# Reading a minibinder interface on an ArsR family regulator

An arginine sits in a helix of the target, a transcriptional regulator of the ArsR family from Euryarchaeota, where the first and third helices of a 64-residue minibinder converge on it.

Target sequence: MVEQQPDDLDLDAVFKALGHPIRREIIEQLADGPKSVSELADPHDVSLAAVSKHLRVLEDAGLLDIEEDGRVRRCHLDAAPLSDAFGWLTRYRVLWEDRFDALADHLENEDR

Starting binder: QSEEELIALMVAALVVYLSLLLKKGLASKKEMRKIFEQAMKVAKKIGNKELQEYTEKMMKKYLN

The predicted pose of the binder on its target:
């Protein structure tokens, strides 16, 4: 098994972190400015513990920083890993477009 | 199946970042619309309805 990106473990973590709809919504919430853990949890129909696990996944991917503000833990968006991922994707957009189309055709044929 | 999952992850990350750029006024709507439309095509081809709904939501929110 050969990895094609020798030091892109962070990119893999970024892609995986953004695969969950709740984590994508958390990123959008943080784009409006820093928020507490409870503020991030309010709009989601899940426990604070579940939100905390999502936040740890995002933090491990480098997408947010958590700092203490008195008794409250505040989350800040760090968009640098997203910028890196976007740069990588756009550099290979033509290849990914062709790859997406070829892969979608392959999946359709296997369903037959 | 893992290839479908990988493609979905990449499309989701792409849509997240494009949405942030548009929210901040840092990107051309014309260029981002092209990329969003490709993302929607891929989401439909792999049959990922959650991703289709997410992409459509972001297009409506930031490209109108």
């Amino acid at each position: 098994m050969v990895e094609q990106q020798p030091d892109d473990l962070d990119l893999d973590a970024v892609f995986k972190a953004l695969g969950h709809p709740i984590r994508r919504e958390i990123i959008e919430q943080l784009a409006d400015g820093p928020k507490s853990v409870s503020e991030l949890a309010d709009p989601h129909d899940v426990s604070l513990a579940a939100v905390s696990k999502h936040l740890r996944v995002l933090e491990d991917a480098g997408l947010l920083d958590i700092e203490e503000d008195g008794r409250v833990r505040r989350c800040h968006l760090d968009a640098a890993p997203l910028s890196d991922a976007f740069g990588w994707l756009t550099r290979y957009r033509v290849l990914w477009e062709d790859r997406f189309d070829a892969l979608a055709d392959h999946l359709e044929n296997e369903d037959r | 199946q893992s290839e479908e999952e990988l493609i979905a992850l990449m499309v989701a990350a792409l849509v997240v970042y494009l949405s942030l750029l548009l929210k901040k006024g840092l990107a051309s709507k014309k260029e981002m619309r092209k990329i969003f439309e490709q993302a929607m095509k891929v989401a439909k081809k792999i049959g990922n309805k959650e991703l289709q709904e997410y992409t459509e939501k972001m297009m409506k929110k930031y490209l109108n």

This is the target's Arg24. The site also includes the acidic Glu28 and Asp32 and a hydrophobic surface built from Phe15, Leu82, Phe86, Phe100 and their neighbours. All structures and binding effects here are predicted by models, and none should be taken as an experimental result. Each mutant is made from and compared with the current lead, initially the starting binder.

## V16W

Q: What happens when Val16, in binder helix 1, becomes tryptophan?

A: Computed binding goes down sharply. Valine nestles against the target's Leu18, Arg24 and Leu82, whereas the mutant cannot be placed reliably on the target. The indole ring is probably too large for this space, and Val16 stays.

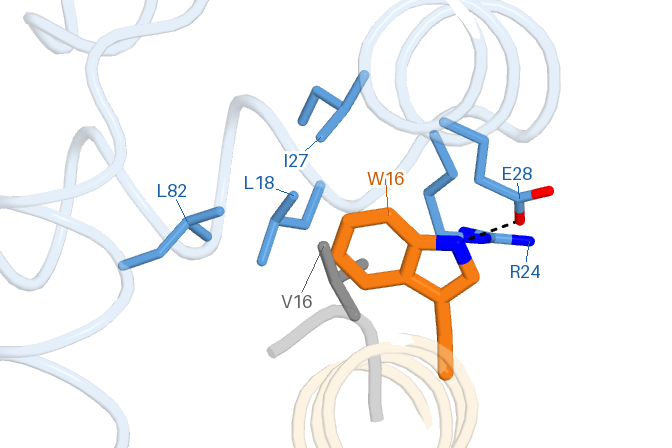
V16W near the target's Leu18, Arg24 and Leu82, with the old side chain gray, the new one orange and target residues blue. These views use one predicted model apiece and draw its polar contacts as dashes; the description keeps to bonds found in a majority of the models.

## M58V

Q: How does the binder respond to valine in place of Met58, in helix 3?

A: The substitution is predicted to be harmless, though it is not adopted. Methionine rests against the target's Glu28, while the shorter valine has no lasting partner, so that contact seems dispensable.

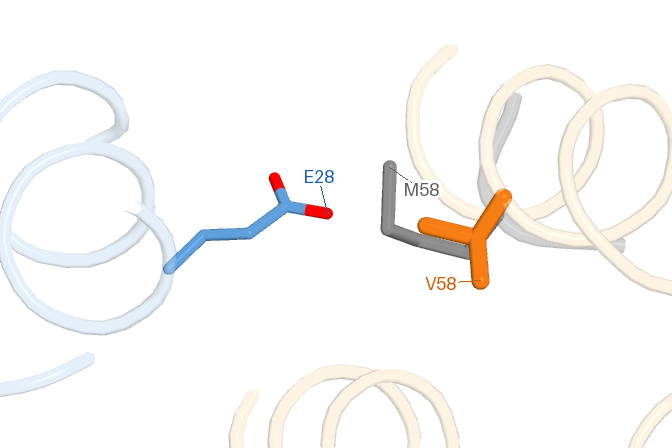
M58V beside the target's Glu28.

## Y54E

Q: Suppose Tyr54, also in helix 3, becomes glutamate. What follows?

A: Predicted affinity decreases greatly, so Tyr54 remains. Tyrosine lies against the target's Arg24, and with glutamate the complex becomes uncertain. An acid might seem a natural partner for arginine, but this position probably needs the broad surface of a ring.

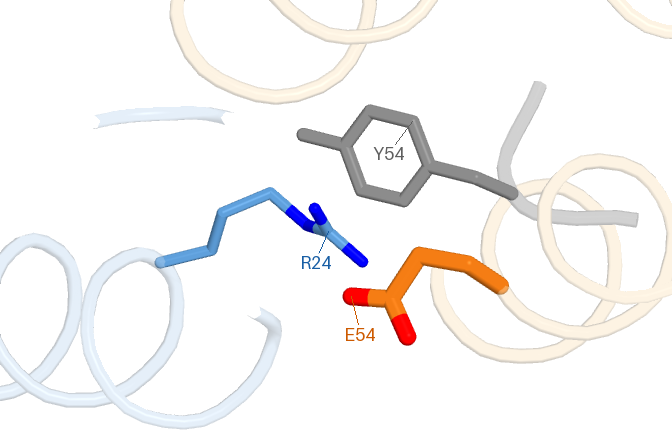
Y54E beside the target's Arg24.

## K61H

Q: What does histidine do in place of Lys61, near the end of helix 3?

A: The mutant is predicted to bind worse and is set aside. Lysine forms a salt bridge with the target's Glu28, which histidine only grazes. Shorter and mostly uncharged, histidine is presumably a poor partner for this acid.

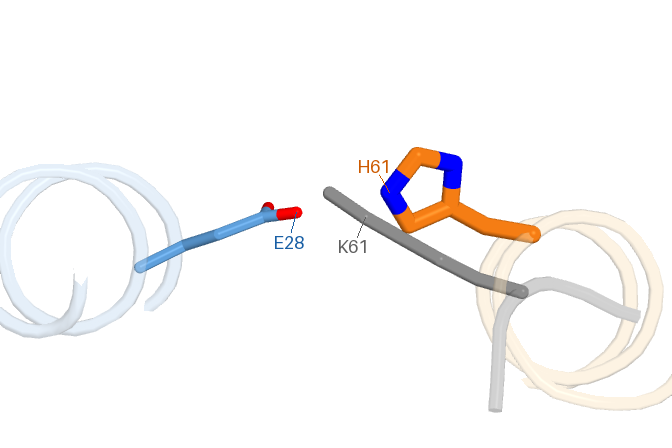
K61H with the target's Glu28.

## E50N

Q: And if Glu50, in the same helix, becomes asparagine?

A: Computed binding goes down steeply, and Glu50 is retained. Glutamate touches the target's Pro21 and forms a salt bridge with Arg24. The shorter, neutral asparagine holds neither, which likely accounts for the drop. The binder's Lys45 also loses touch with the target's Ala104.

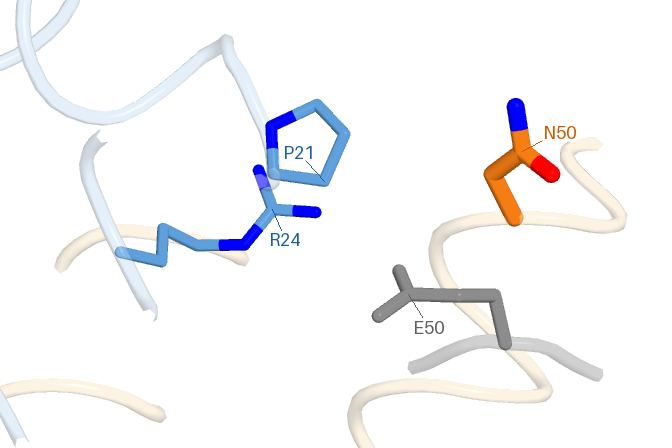
E50N near the target's Pro21 and Arg24.

## M58W

Q: Back at Met58 in helix 3, how does tryptophan fare?

A: It is predicted to be very harmful, so methionine stays. Methionine fits beside the target's Glu28, but the mutant yields no trustworthy bound arrangement. Since valine is tolerated, excess bulk is a likelier cause than the missing methionine.

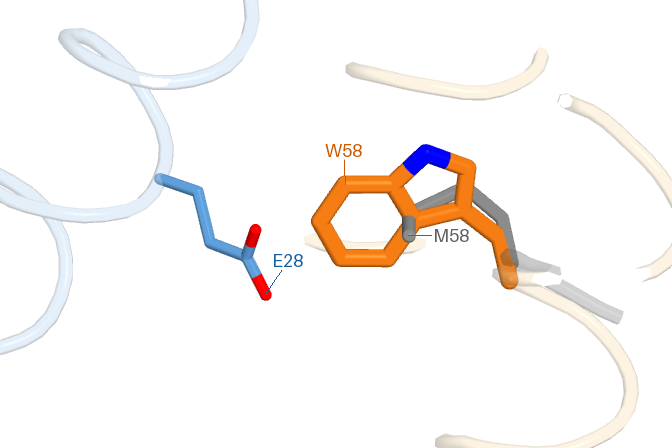
M58W next to the target's Glu28.

## A12G

Q: What comes of changing Ala12, in helix 1, to glycine?

A: Predicted affinity decreases, and alanine is kept. Its methyl group sits against the target's Arg24, which glycine scarcely reaches. Both the lost surface and glycine's tendency to loosen helices may contribute.

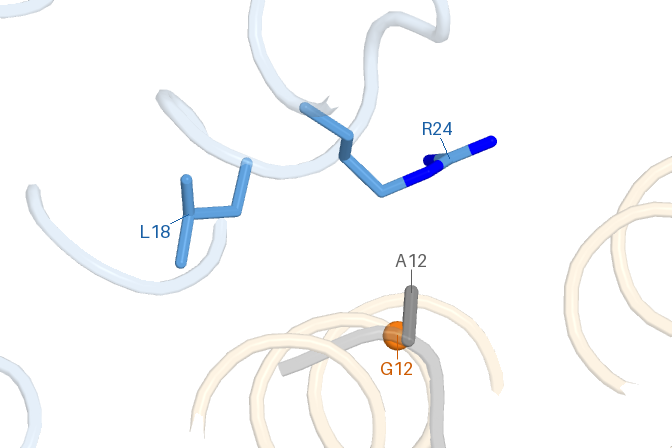
A12G with the target's Leu18 and Arg24.

## I7V

Q: What if Ile7, early in helix 1, is shortened to valine?

A: Computed binding holds about level, leaving the current lead in place. Both side chains reach the target's Phe100 and Leu103, so either branched hydrophobic residue appears adequate. A hydrogen bond from the binder's Lys24 to the backbone of the target's Ala31 disappears without evident cost.

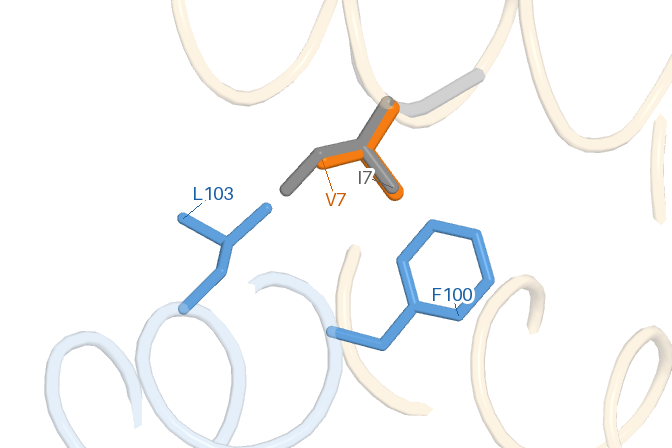
I7V beside the target's Phe100 and Leu103.

## V16Y

Q: How does tyrosine compare with Val16 in helix 1?

A: This mutant is predicted to bind far worse and is dropped. Valine's fit among the target's Leu18, Arg24 and Leu82 gives way to an unreliable model of the complex. Together with the tryptophan result, this suggests a pocket too tight for large aromatic rings.

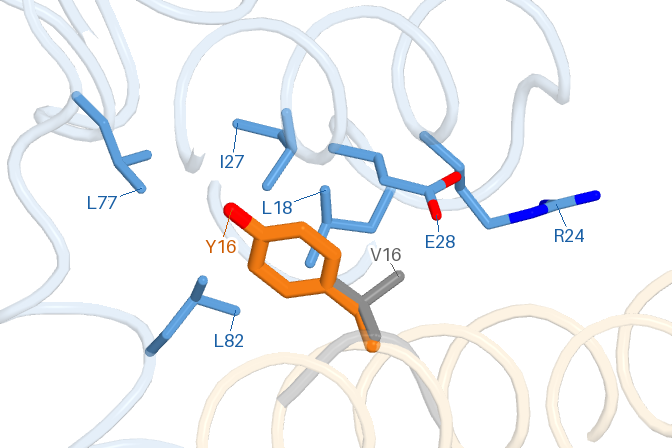
V16Y laid onto the earlier design's pose, near the target's Leu18, Arg24, Ile27 and Leu82.

## E4W

Q: At the start of helix 1, what is the effect of turning Glu4 into tryptophan?

A: Computed binding goes up, and this mutant becomes the current lead. Both residues lean on the target's Leu107, but an indole plausibly covers a leucine better than a charged carboxylate does. The gain comes although the binder's Lys24 loses its hydrogen bond to the target's Ala31.

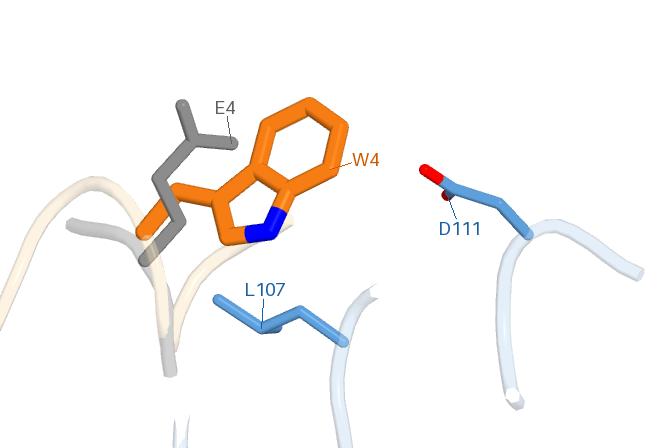
E4W near the target's Leu107 and Asp111.

## K23F

Q: Toward the other end of helix 1, what if Lys23 becomes phenylalanine?

A: Predicted affinity decreases by a wide margin, so lysine stays. It touches the target's Ala31 and makes a salt bridge with Asp32. Phenylalanine still meets both but cannot pair with the acid, which suggests that charge matters more here than contact alone.

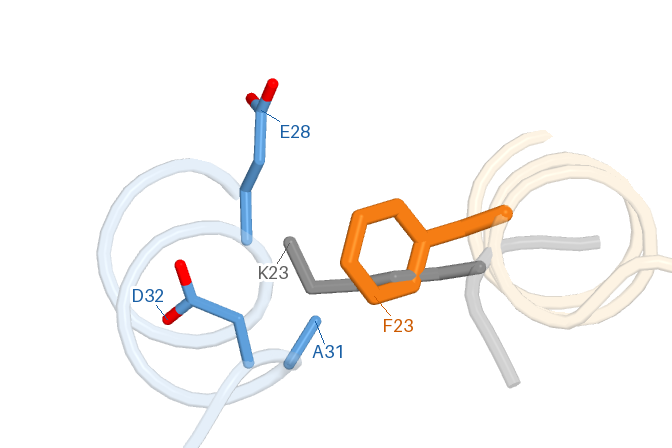
K23F with the target's Glu28, Ala31 and Asp32.

## I35Y

Q: Moving to helix 2, what happens when tyrosine replaces Ile35?

A: The substitution is predicted to be helpful and joins E4W in the current lead. Isoleucine contacts the target's Trp96, while tyrosine reaches Phe86 and Thr90, probably extending the buried surface. Elsewhere, the binder's Val16 picks up the target's Ile27, and the binder's Lys24 settles against the target's Ala31, restoring its hydrogen bond.

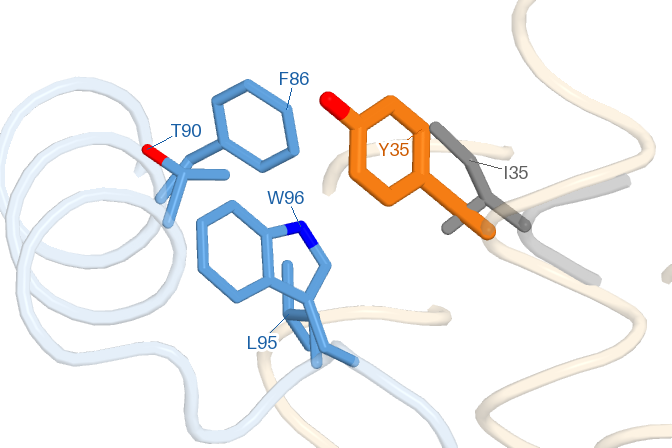
I35Y among the target's Phe86, Thr90, Leu95 and Trp96.

## W4E

Q: With Tyr35 present, what if Trp4 in helix 1 returns to glutamate?

A: Predicted affinity is essentially unchanged, and the current lead keeps Trp4. Tryptophan lies on the target's Leu107, whereas glutamate now only brushes it. The earlier advantage of tryptophan may therefore depend on the rest of the binder.

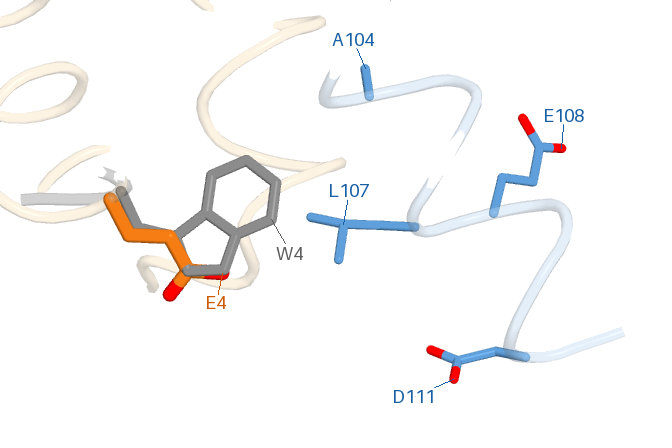
W4E near the target's Ala104, Leu107, Glu108 and Asp111.

## K24N

Q: How does asparagine do in place of the binder's Lys24, late in helix 1?

A: The mutant is predicted to bind worse, so Lys24 remains. Lysine rests on the target's Ala31 and donates a hydrogen bond to its backbone, while asparagine appears too short to engage. The binder's Val16 and Leu20 also lose the target's Ile27 and Ala31, respectively. Because other mutants shed the hydrogen bond without penalty, this wider loosening may matter more.

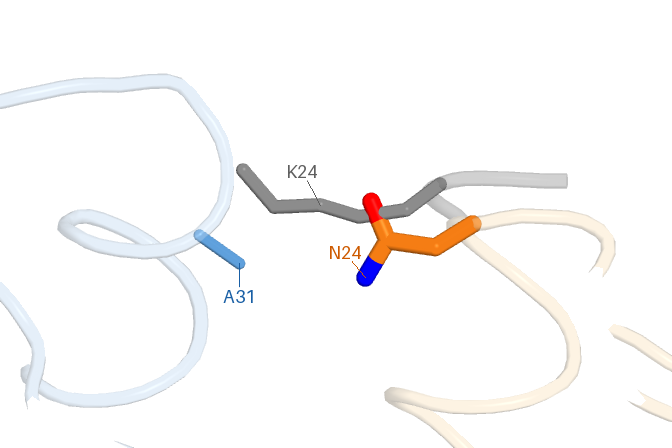
K24N beside the target's Ala31.

## L9E

Q: What results from exchanging Leu9, in helix 1, for glutamate?

A: Predicted affinity increases, and L9E is carried forward with E4W and I35Y. Glutamate keeps leucine's contacts with the target's Phe15 and Lys16, and the binder's Met10 gains the target's Leu95. A negative charge near Lys16 may be favourable, although no salt bridge appears in the model.

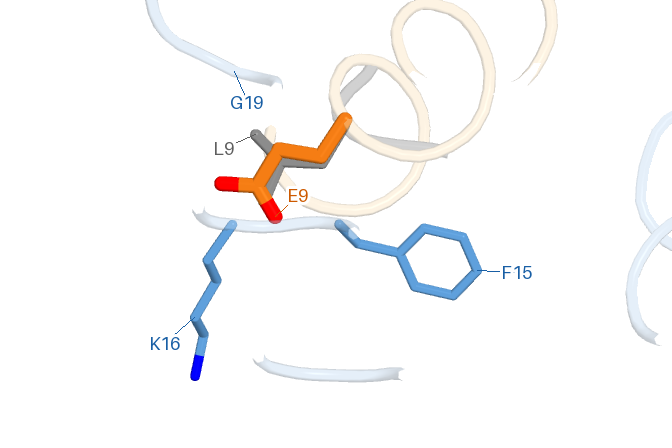
L9E with the target's Phe15, Lys16 and Gly19.

## E9V

Q: And if that Glu9 becomes valine?

A: Computed binding goes down, so glutamate stays. Valine still meets the target's Phe15 but no longer reaches Lys16. Leucine offers reach without charge and valine offers neither, so glutamate may benefit from having both.

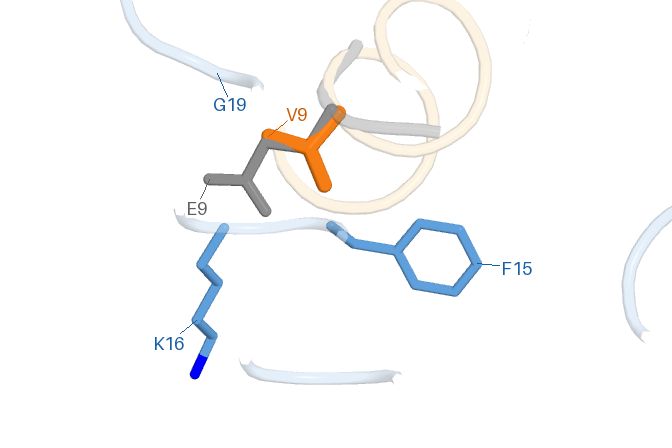
E9V near the target's Phe15, Lys16 and Gly19.

## L6I

Q: What about swapping Leu6, in helix 1, for its isomer isoleucine?

A: The swap is predicted to be harmless, and the current lead stands. Leucine touches the target's Phe15, while isoleucine makes no consistent contact, and the binder's Gln38 stops resting on the target's Leu95. Both contacts seem to contribute little.

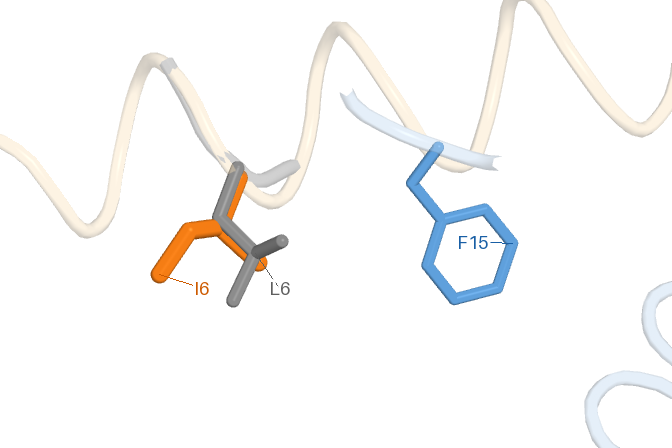
L6I beside the target's Phe15.

## E50I

Q: In helix 3, how does isoleucine compare with Glu50?

A: It is predicted to be harmful and is not kept. The contact with the target's Pro21 and the salt bridge to Arg24 both vanish, while hydrophobic contacts shuffle around the target's Leu95 and Trp96. With asparagine also unfavourable, the missing negative charge is the likely common cause.

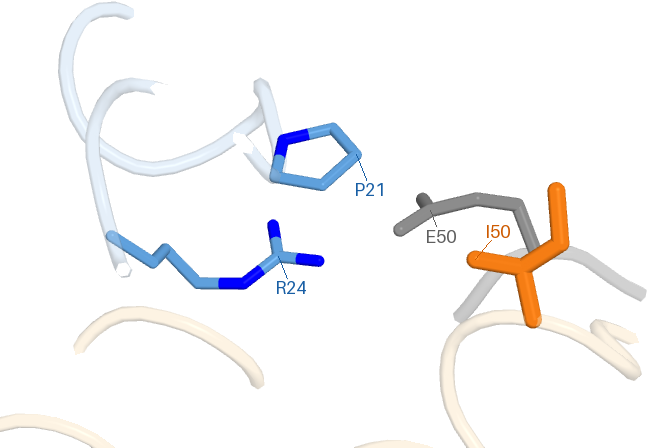
E50I with the target's Pro21 and Arg24.

## The design with E4W, L9E and I35Y

The best design overall carries these three substitutions. It is predicted to bind far better than the start, and its interface is modelled with confidence.

Final binder: QSEWELIAEMVAALVVYLSLLLKKGLASKKEMRKYFEQAMKVAKKIGNKELQEYTEKMMKKYLN

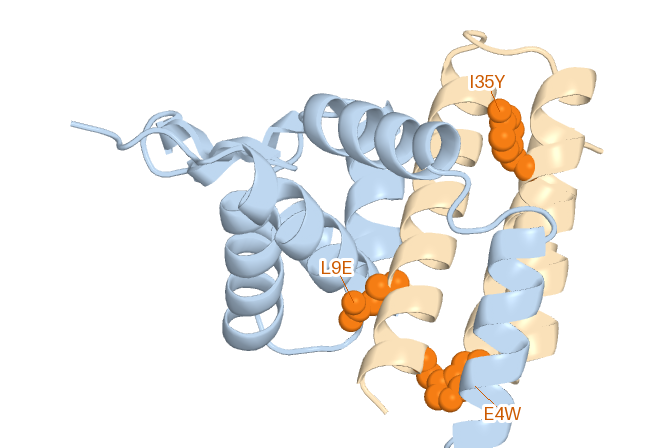
The whole final complex, with the target pale blue, the binder pale orange and the side chains from E4W, L9E and I35Y as orange spheres.

## What this target wants from a binder

The predictions favour surrounding the target's Arg24 with a small alanine at binder position 12, a compact valine at 16, an acid at 50 and an aromatic ring at 54. They also favour long, positive side chains nearby: the binder's Lys61 and Lys23 for the target's Glu28 and Asp32, and the binder's Lys24 for the target's Ala31.

Along the hydrophobic surface, the models prefer tyrosine at binder position 35, against the target's Phe86 and Thr90, and glutamate at 9, where the target's Phe15 adjoins Lys16. Tryptophan at 4 is predicted to help before Tyr35 is present but matters little afterwards. Binder positions 6, 7 and 58 tolerate the modest aliphatic substitutions tried.

The predictions argue against large aromatic rings at binder positions 16 and 58, glycine at 12, an acid at 54, a short side chain at 24, and giving up the salt bridges at 23, 50 and 61.